A binder for this site has to grip a surface that is mostly nonpolar but uneven. Aromatic side chains sit beside loops built from glycine, alanine and proline, which offer little to hold, and only a few charged or polar groups could reward a precise partner. The target is molybdopterin converting factor subunit 1 from an unclassified Candidatus Bathyarchaeota, a member of a family of small proteins that carry sulfur during molybdenum cofactor synthesis. All structures here were modelled, and computation, not experiment, judged whether each change strengthened, weakened or left binding unchanged.

Target sequence: MKVKVRYYASFRDVTGKQEEWLDVPEGTTVQGIREHVRGLYESIARREQVLVAVNGAFPALDRVIEEGDDVAFFPPVSGG

The binder was a 65-residue minibinder made of three helices.

Starting binder sequence: PNLSPEEAARRDLADGMLKVTREGVRRLGKDEEKRRELIAKAREFLQKVDDSAEITARLNAIAAQ

This is the structural model for those sequences.
């Protein structure tokens, strides 16, 4: 399935994108999409924390991503 | 050109969260319980990022939709 992901703050700089479509297996969870993106970008993989919001909320990591979900990647808040 | 890099980064992050939260409220429609939960989590996030009156008012406006 195809999922649109958006990059906010410094993640726009490290990806060079504001958003992109990812092709992920059906049944991919929040944890799964997070690891998928970490696999695409070493700069994101090096971050200890990567915040993922789905439709404006921070759901459980085992929530299944559905087509049409707004998936947003944020860097951590603290000055690290 | 006058914002420090740190101030600009916090503003950008807060703007992003507000946009995502507004879209989430729109998607939830009439589900008041889930809308309230979404707003509460966004408020916690924004308090750490940019607790200014302006940002707080923007979140409250989204909550009132």

In the starting model, helix 1 of the binder supplied most of the contacts. Its D12 formed a salt bridge with target R12, L13 lay against A9 and F74, M17 against F58 and F74, and V20 against Y8, G56 and F74. Binder R27 packed on N55 and hydrogen-bonded to the backbone of G68. From helix 2, L38 met G56 and F45 met F58 and V77; V49, in the loop that follows, also met V77. This was the first working design, the reference for each new one until a better-scoring design replaced it.

The first design carried V20A and G24S, both on helix 1. V20 filled the space between Y8, G56 and F74, while G24 made only slight contact with N55. The pair was inferior by the score, and the working design stayed as it was. Neither new residue was placed with confidence. Alanine is smaller than valine, so lost nonpolar contact is a plausible reason, though G24S may have contributed.

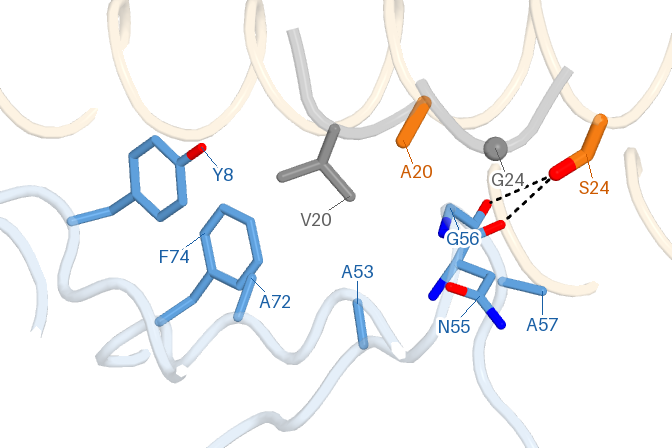
Close-up of V20A and G24S near target residues Y8, N55, G56 and F74, with the old side chains gray, the new ones orange and the target blue. In every panel, a dashed line is a polar contact in that particular model; the discussion ignores those that don't recur across predictions.

The next design combined P1S, E23M and T56P. P1 and T56 had no steady contact with the target, and E23, on helix 1, only brushed D70. This design was predicted to bind better and became the working design. M23 now packed on N55 and D70, L38 also reached A57, and K48 packed on V77, while R27 lost its bond to the G68 backbone. Replacing an acidic residue beside acidic D70 probably eased a repulsion, but the three substitutions were not separated.

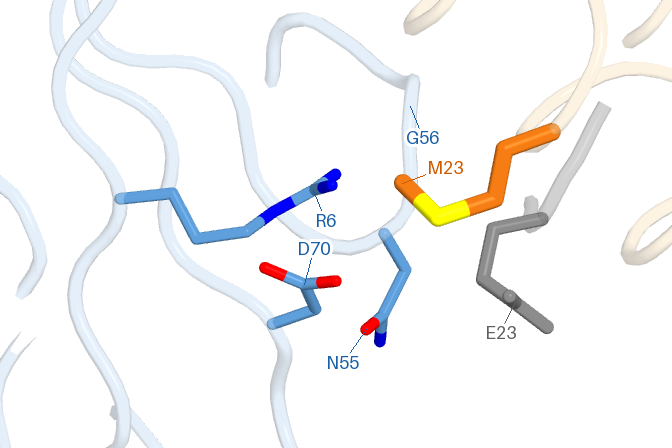
Close-up of E23M beside target residues N55, G56 and D70.

L38G and A42R followed, both on helix 2. L38 covered G56 and A57; A42 had no steady contact. The design was expected to be a weaker binder and was set aside. Neither new residue had a dependable position in the model. Glycine has no side chain with which to cover the two small target residues, which may explain part of the loss, but the added arginine could also have mattered.

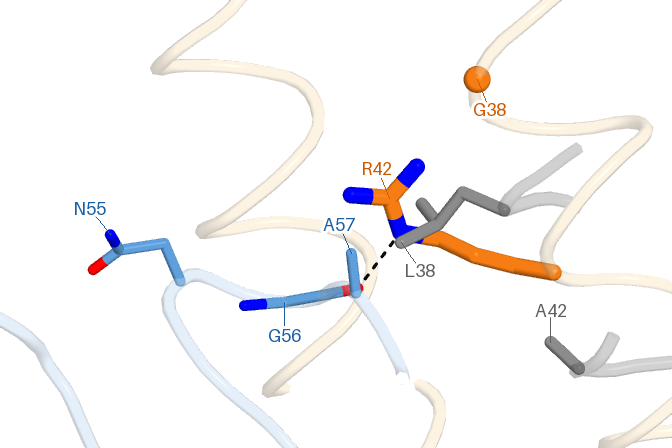
Close-up of L38G and A42R near target residues N55, G56 and A57.

Three contact residues changed together in L13A, R27N and L38E. In the working design L13 packed on A9, F74 and P75, R27 packed on and hydrogen-bonded to N55, and L38 covered G56 and A57. By the score this design was far inferior, so the working design was kept. No reliable contacts could be assigned to the new residues. Two nonpolar side chains had been cut back or given a charge, a likely cost on a nonpolar surface, although the share of each substitution is unknown.

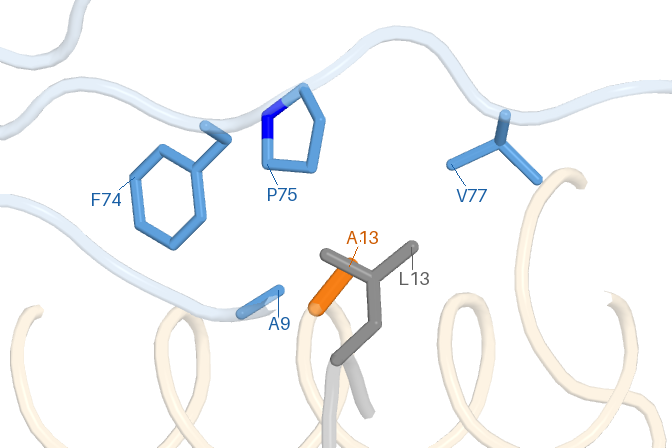
Close-up of L13A facing target residues A9, F74, P75 and V77.

G16T, R27A and K48F were then tried on the working design. G16, on helix 1, lightly touched Y8 and F74; R27 held N55; and K48, near the end of helix 2, packed on V77. The combination was predicted to bind much worse and was not carried forward. The new side chains had no trustworthy placement. R27A removed both the charge and the length that had served N55, a probable contributor. Why phenylalanine did not profit from nonpolar V77 cannot be read from the contacts.

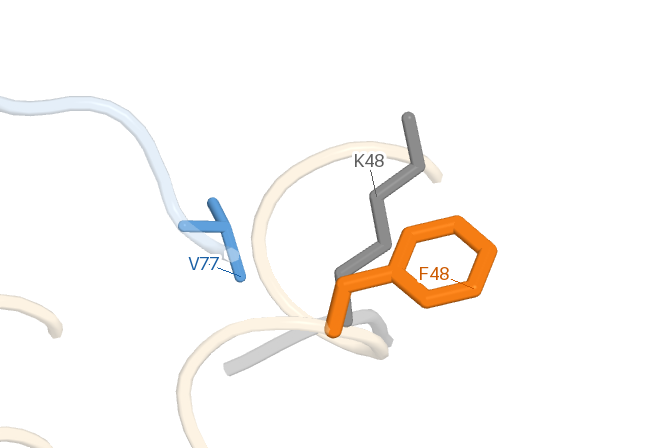
Close-up of K48F, laid onto the earlier design's pose, near target residue V77.

Another set joined D12M, M23E and I55V. D12 paired with target R12, M23 packed on N55 and D70, and I55, on helix 3, had no steady contact; M23E restored the starting residue. The result was expected to be a far weaker binder, and the working design did not change. The model gave no confident location for any of the three. Methionine cannot form a salt bridge, and glutamate again placed a negative charge near D70, so lost and unfavorable charge interactions are the likeliest causes.

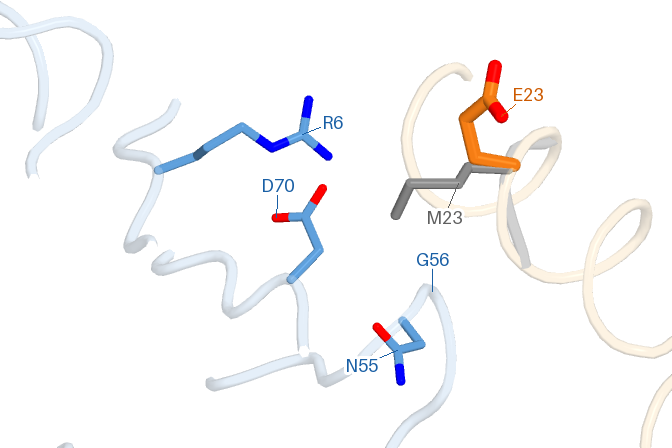
Close-up of M23E, laid onto the earlier design's pose, near target residues N55, G56 and D70.

M17E, R27E and K48V altered three contacts at once. M17 lay against F58 and F74, R27 held N55, and K48 rested on V77. This design too was far inferior by the score, leaving the working design in place. Its new contacts could not be resolved with confidence. A charged residue between two aromatic rings is a poor match, which probably hurt, while R27E reversed a charge and K48V removed one.

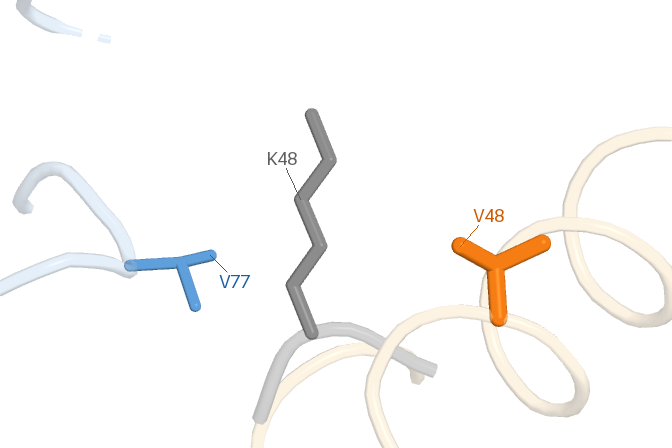
Close-up of K48V, laid onto the earlier design's pose, near target residue V77.

Next came L13D, K41A and V49L. L13 packed on A9, F74 and P75, K41 on F58, and V49 on V77. The design was predicted to bind much worse, so it went no further. Again the replacements had no reliable pose. Aspartate put a charge where the target is nonpolar, the most evident mismatch of the three, but the effects of K41A and V49L remain hidden behind it.

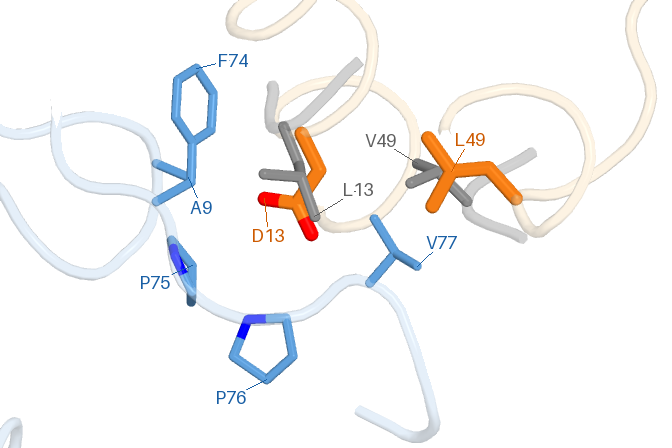
Close-up of L13D and V49L near target residues A9, F74, P75, P76 and V77.

L13Q, R27I and L38E revisited three positions: L13 against A9, F74 and P75, R27 against N55, and L38 over G56 and A57. A much weaker binder was expected, and the working design remained the reference. None of the new side chains was confidently located. Polar glutamine and charged glutamate fit nonpolar surroundings poorly, and isoleucine cannot replace the hydrogen bond from R27; any of these could account for the loss.

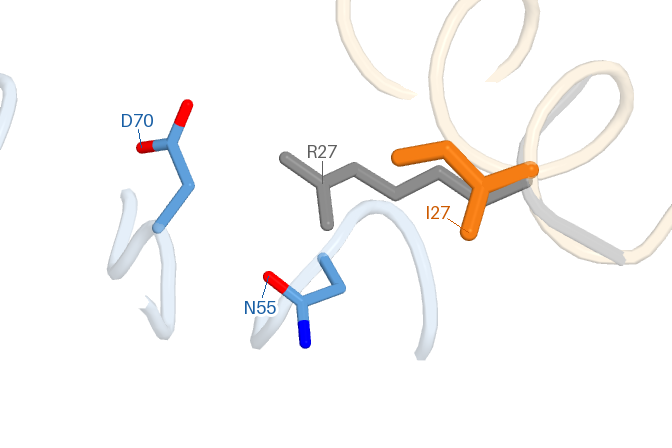
Close-up of R27I, laid onto the earlier design's pose, near target residues N55 and D70.

T21F and L28M were both on helix 1, where neither T21 nor L28 had a steady contact. Together they were superior by the score and were carried into the working design. F21 packed on F58, as F45 now did, and M28 came close to A57. In exchange, M17 lost F58, L38 lost A57 and F45 lost V77. Added aromatic surface near F58 may have helped, though L28M was never tested apart from it.

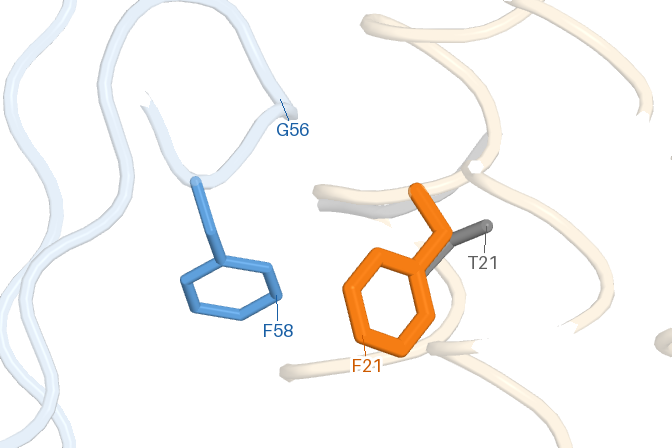
Close-up of T21F near target residues G56 and F58.

E33A and Q47E, on helix 2, and A53E, on helix 3, changed residues with no steady target contact. The score was about level with that of the working design, which was retained. The new residues made no steady contact either, consistent with a neutral result.

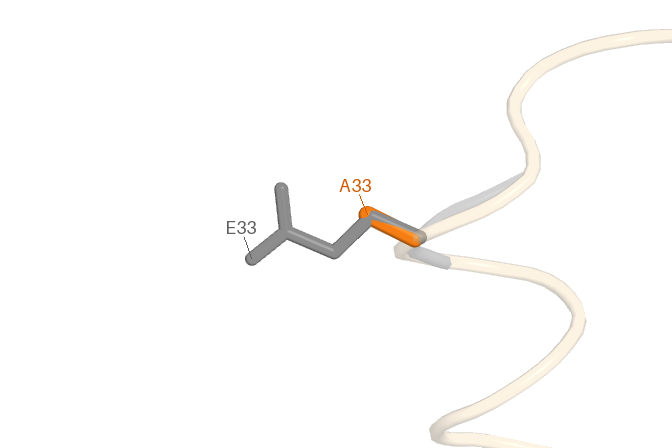
Close-up of E33A, with no target residue close enough to be drawn.

D31S, in a loop, was joined by A53E and L59M on helix 3. None of the three original residues steadily touched the target. This design was expected to bind less strongly and was dropped. The new residues stayed out of steady contact, although L38 regained A57. The contacts do not explain the decline.

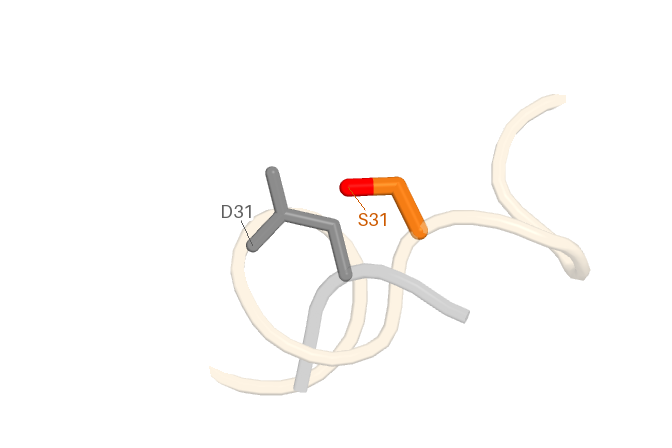
Close-up of D31S, with no target residue close enough to be drawn.

A53E and L59M appeared again, now with R22E on helix 1 in place of D31S. R22, A53 and L59 all lacked steady target contacts. The design was predicted to bind far better and became the working design. The whole pose shifted: M59 packed on F58, E53 came near Q49, L13 added V77, and S52 packed on P76 and hydrogen-bonded to the backbone of V77. F21 and F45 gave up F58. Since the previous design shared A53E and L59M, the difference between the two lies in gaining R22E, keeping D31, or both. E22 itself had no steady contact, so its role is unexplained.

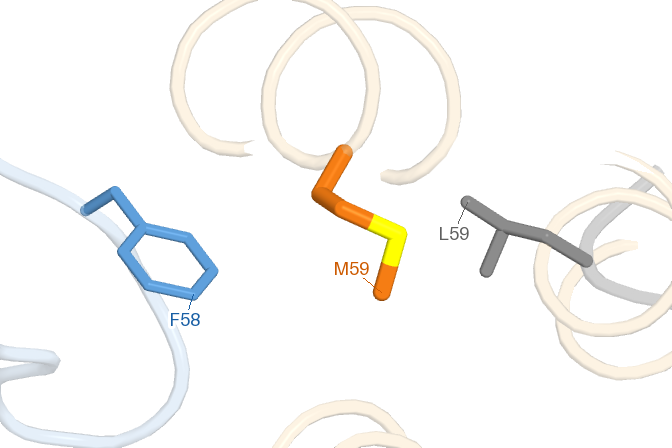
Close-up of L59M near target residue F58, with the old binder laid onto the new pose.

On this new base, L13F, G24R and V25A were introduced. L13 packed on A9, F74, P75 and V77; G24 lightly touched N55 and G56; V25 made no steady contact. By the score the design was inferior, and the working design stood. F13 gained L51 but lost P75, R24 packed on G56 and A57, and M17 regained F58, while V20 lost G56 and N60 lost F58. The bulkier side chains at 13 and 24 may have disturbed their neighbors.

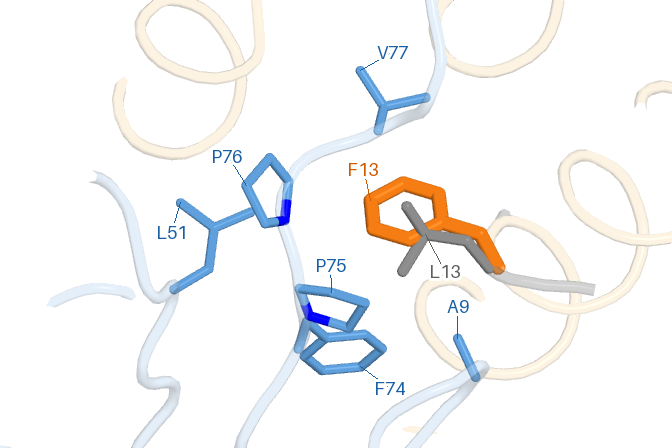
Close-up of L13F near target residues A9, L51, F74, P75 and V77.

R10Y, M17F and S52G came next. R10 only grazed V77 and S78, M17 packed on F74, and S52 packed on P76 and bonded to the V77 backbone. The design was predicted to bind much worse and was rejected. No substituted residue had a dependable pose. Glycine lacks the side chain that made the S52 hydrogen bond, a likely loss, but the other two changes cannot be excluded.

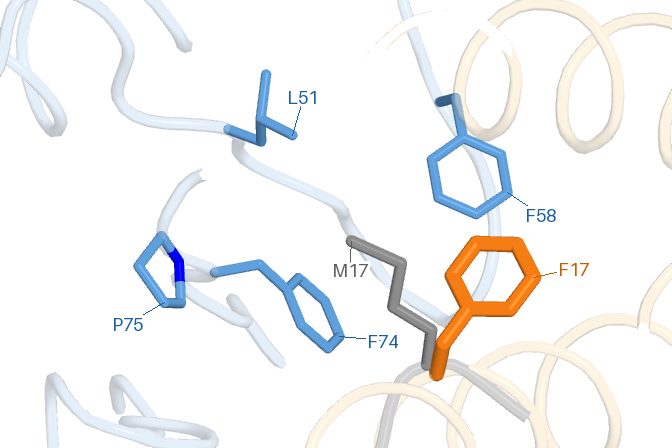
Close-up of M17F near target residues L51, F58, F74 and P75.

L13I, V20L and G24T made modest changes in size and shape on helix 1. L13 touched A9, F74, P75 and V77; V20 touched Y8, G56, A72 and F74; G24 lightly touched N55 and G56. Even so, a far weaker binder was expected, and the working design was unchanged. The pose shifted. I13 kept only P75 and V77, L20 kept G56 and F74, and T24 packed on G56. M23 lost N55 and D70, and S52 lost P76. Similar polarity was evidently not enough; side-chain shape probably mattered too.

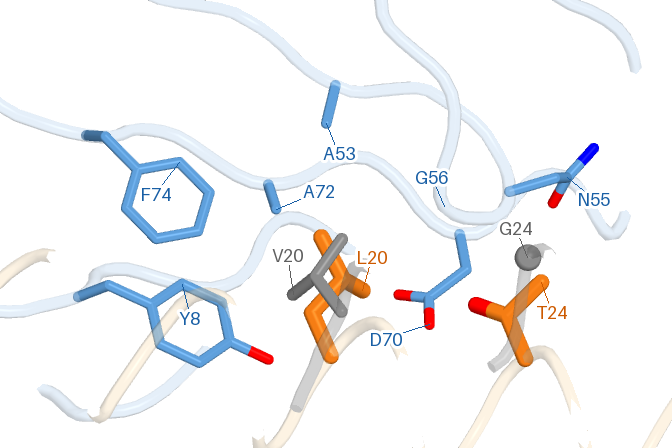
Close-up of V20L and G24T near target residues Y8, N55, G56, A72 and F74.

The last design paired F21L with M23I. F21 only brushed G56, whereas M23 packed on N55 and D70. It was far inferior by the score and was not adopted. L21 had no steady contact and I23 kept only D70. The pose moved again, costing S52 both its contacts and I55 its packing on F58. Isoleucine's shorter reach may explain the loss of N55, but not the whole decline.

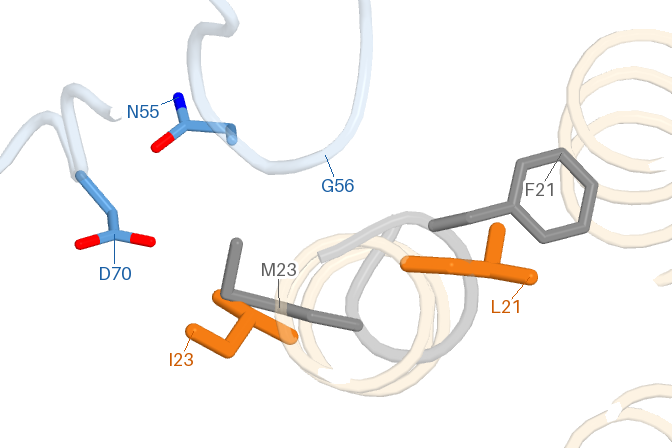
Close-up of F21L and M23I near target residues N55, G56 and D70.

The best design was therefore the one that added R22E, A53E and L59M to the earlier gains. It was predicted to bind far better than the start, with a confidently modelled interface; whether it binds in reality is unknown.

Final binder sequence: SNLSPEEAARRDLADGMLKVFEMGVRRMGKDEEKRRELIAKAREFLQKVDDSEEIPARMNAIAAQ

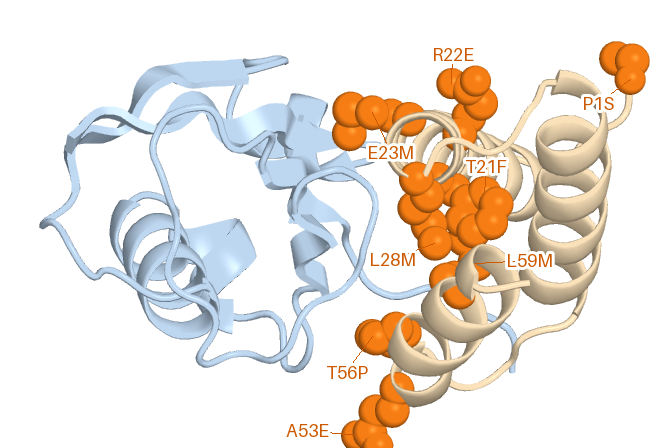
The whole final complex, with the target pale blue, the binder pale orange and the side chains that differ from the start shown as orange spheres.

For this target, the predictions favor a nonpolar ridge along binder helix 1, with leucine at 13, methionine at 17 and valine at 20 against Y8, F74 and their neighbors. Smaller, larger, polar, charged or reshaped replacements at 13 all accompanied losses, as did alanine and leucine at 20 and glutamate and phenylalanine at 17, but always alongside other substitutions. Aspartate at 12 suits target R12, and arginine at 27 suits N55; every replacement tried at either position was in a losing design. At 23, methionine is favored over glutamate near D70, and over isoleucine with less certainty. Glycine at 24 is best left small, since serine, threonine and arginine all came with losses.

On helix 2, leucine at 38 is favored over glycine or glutamate, and lysine at 48 over phenylalanine or valine, though for lysine the reason is unclear. Helix 3 should cover F58 with nonpolar side chains such as I55, P56 and M59, and keep serine at 52 for the V77 backbone. The main things to avoid are charge against the aromatic patch, acidic groups near D70, and the assumption that a similar side chain will fit equally well. The R22E result adds a caution: a residue without steady target contact may still matter, and the contacts alone may not show why.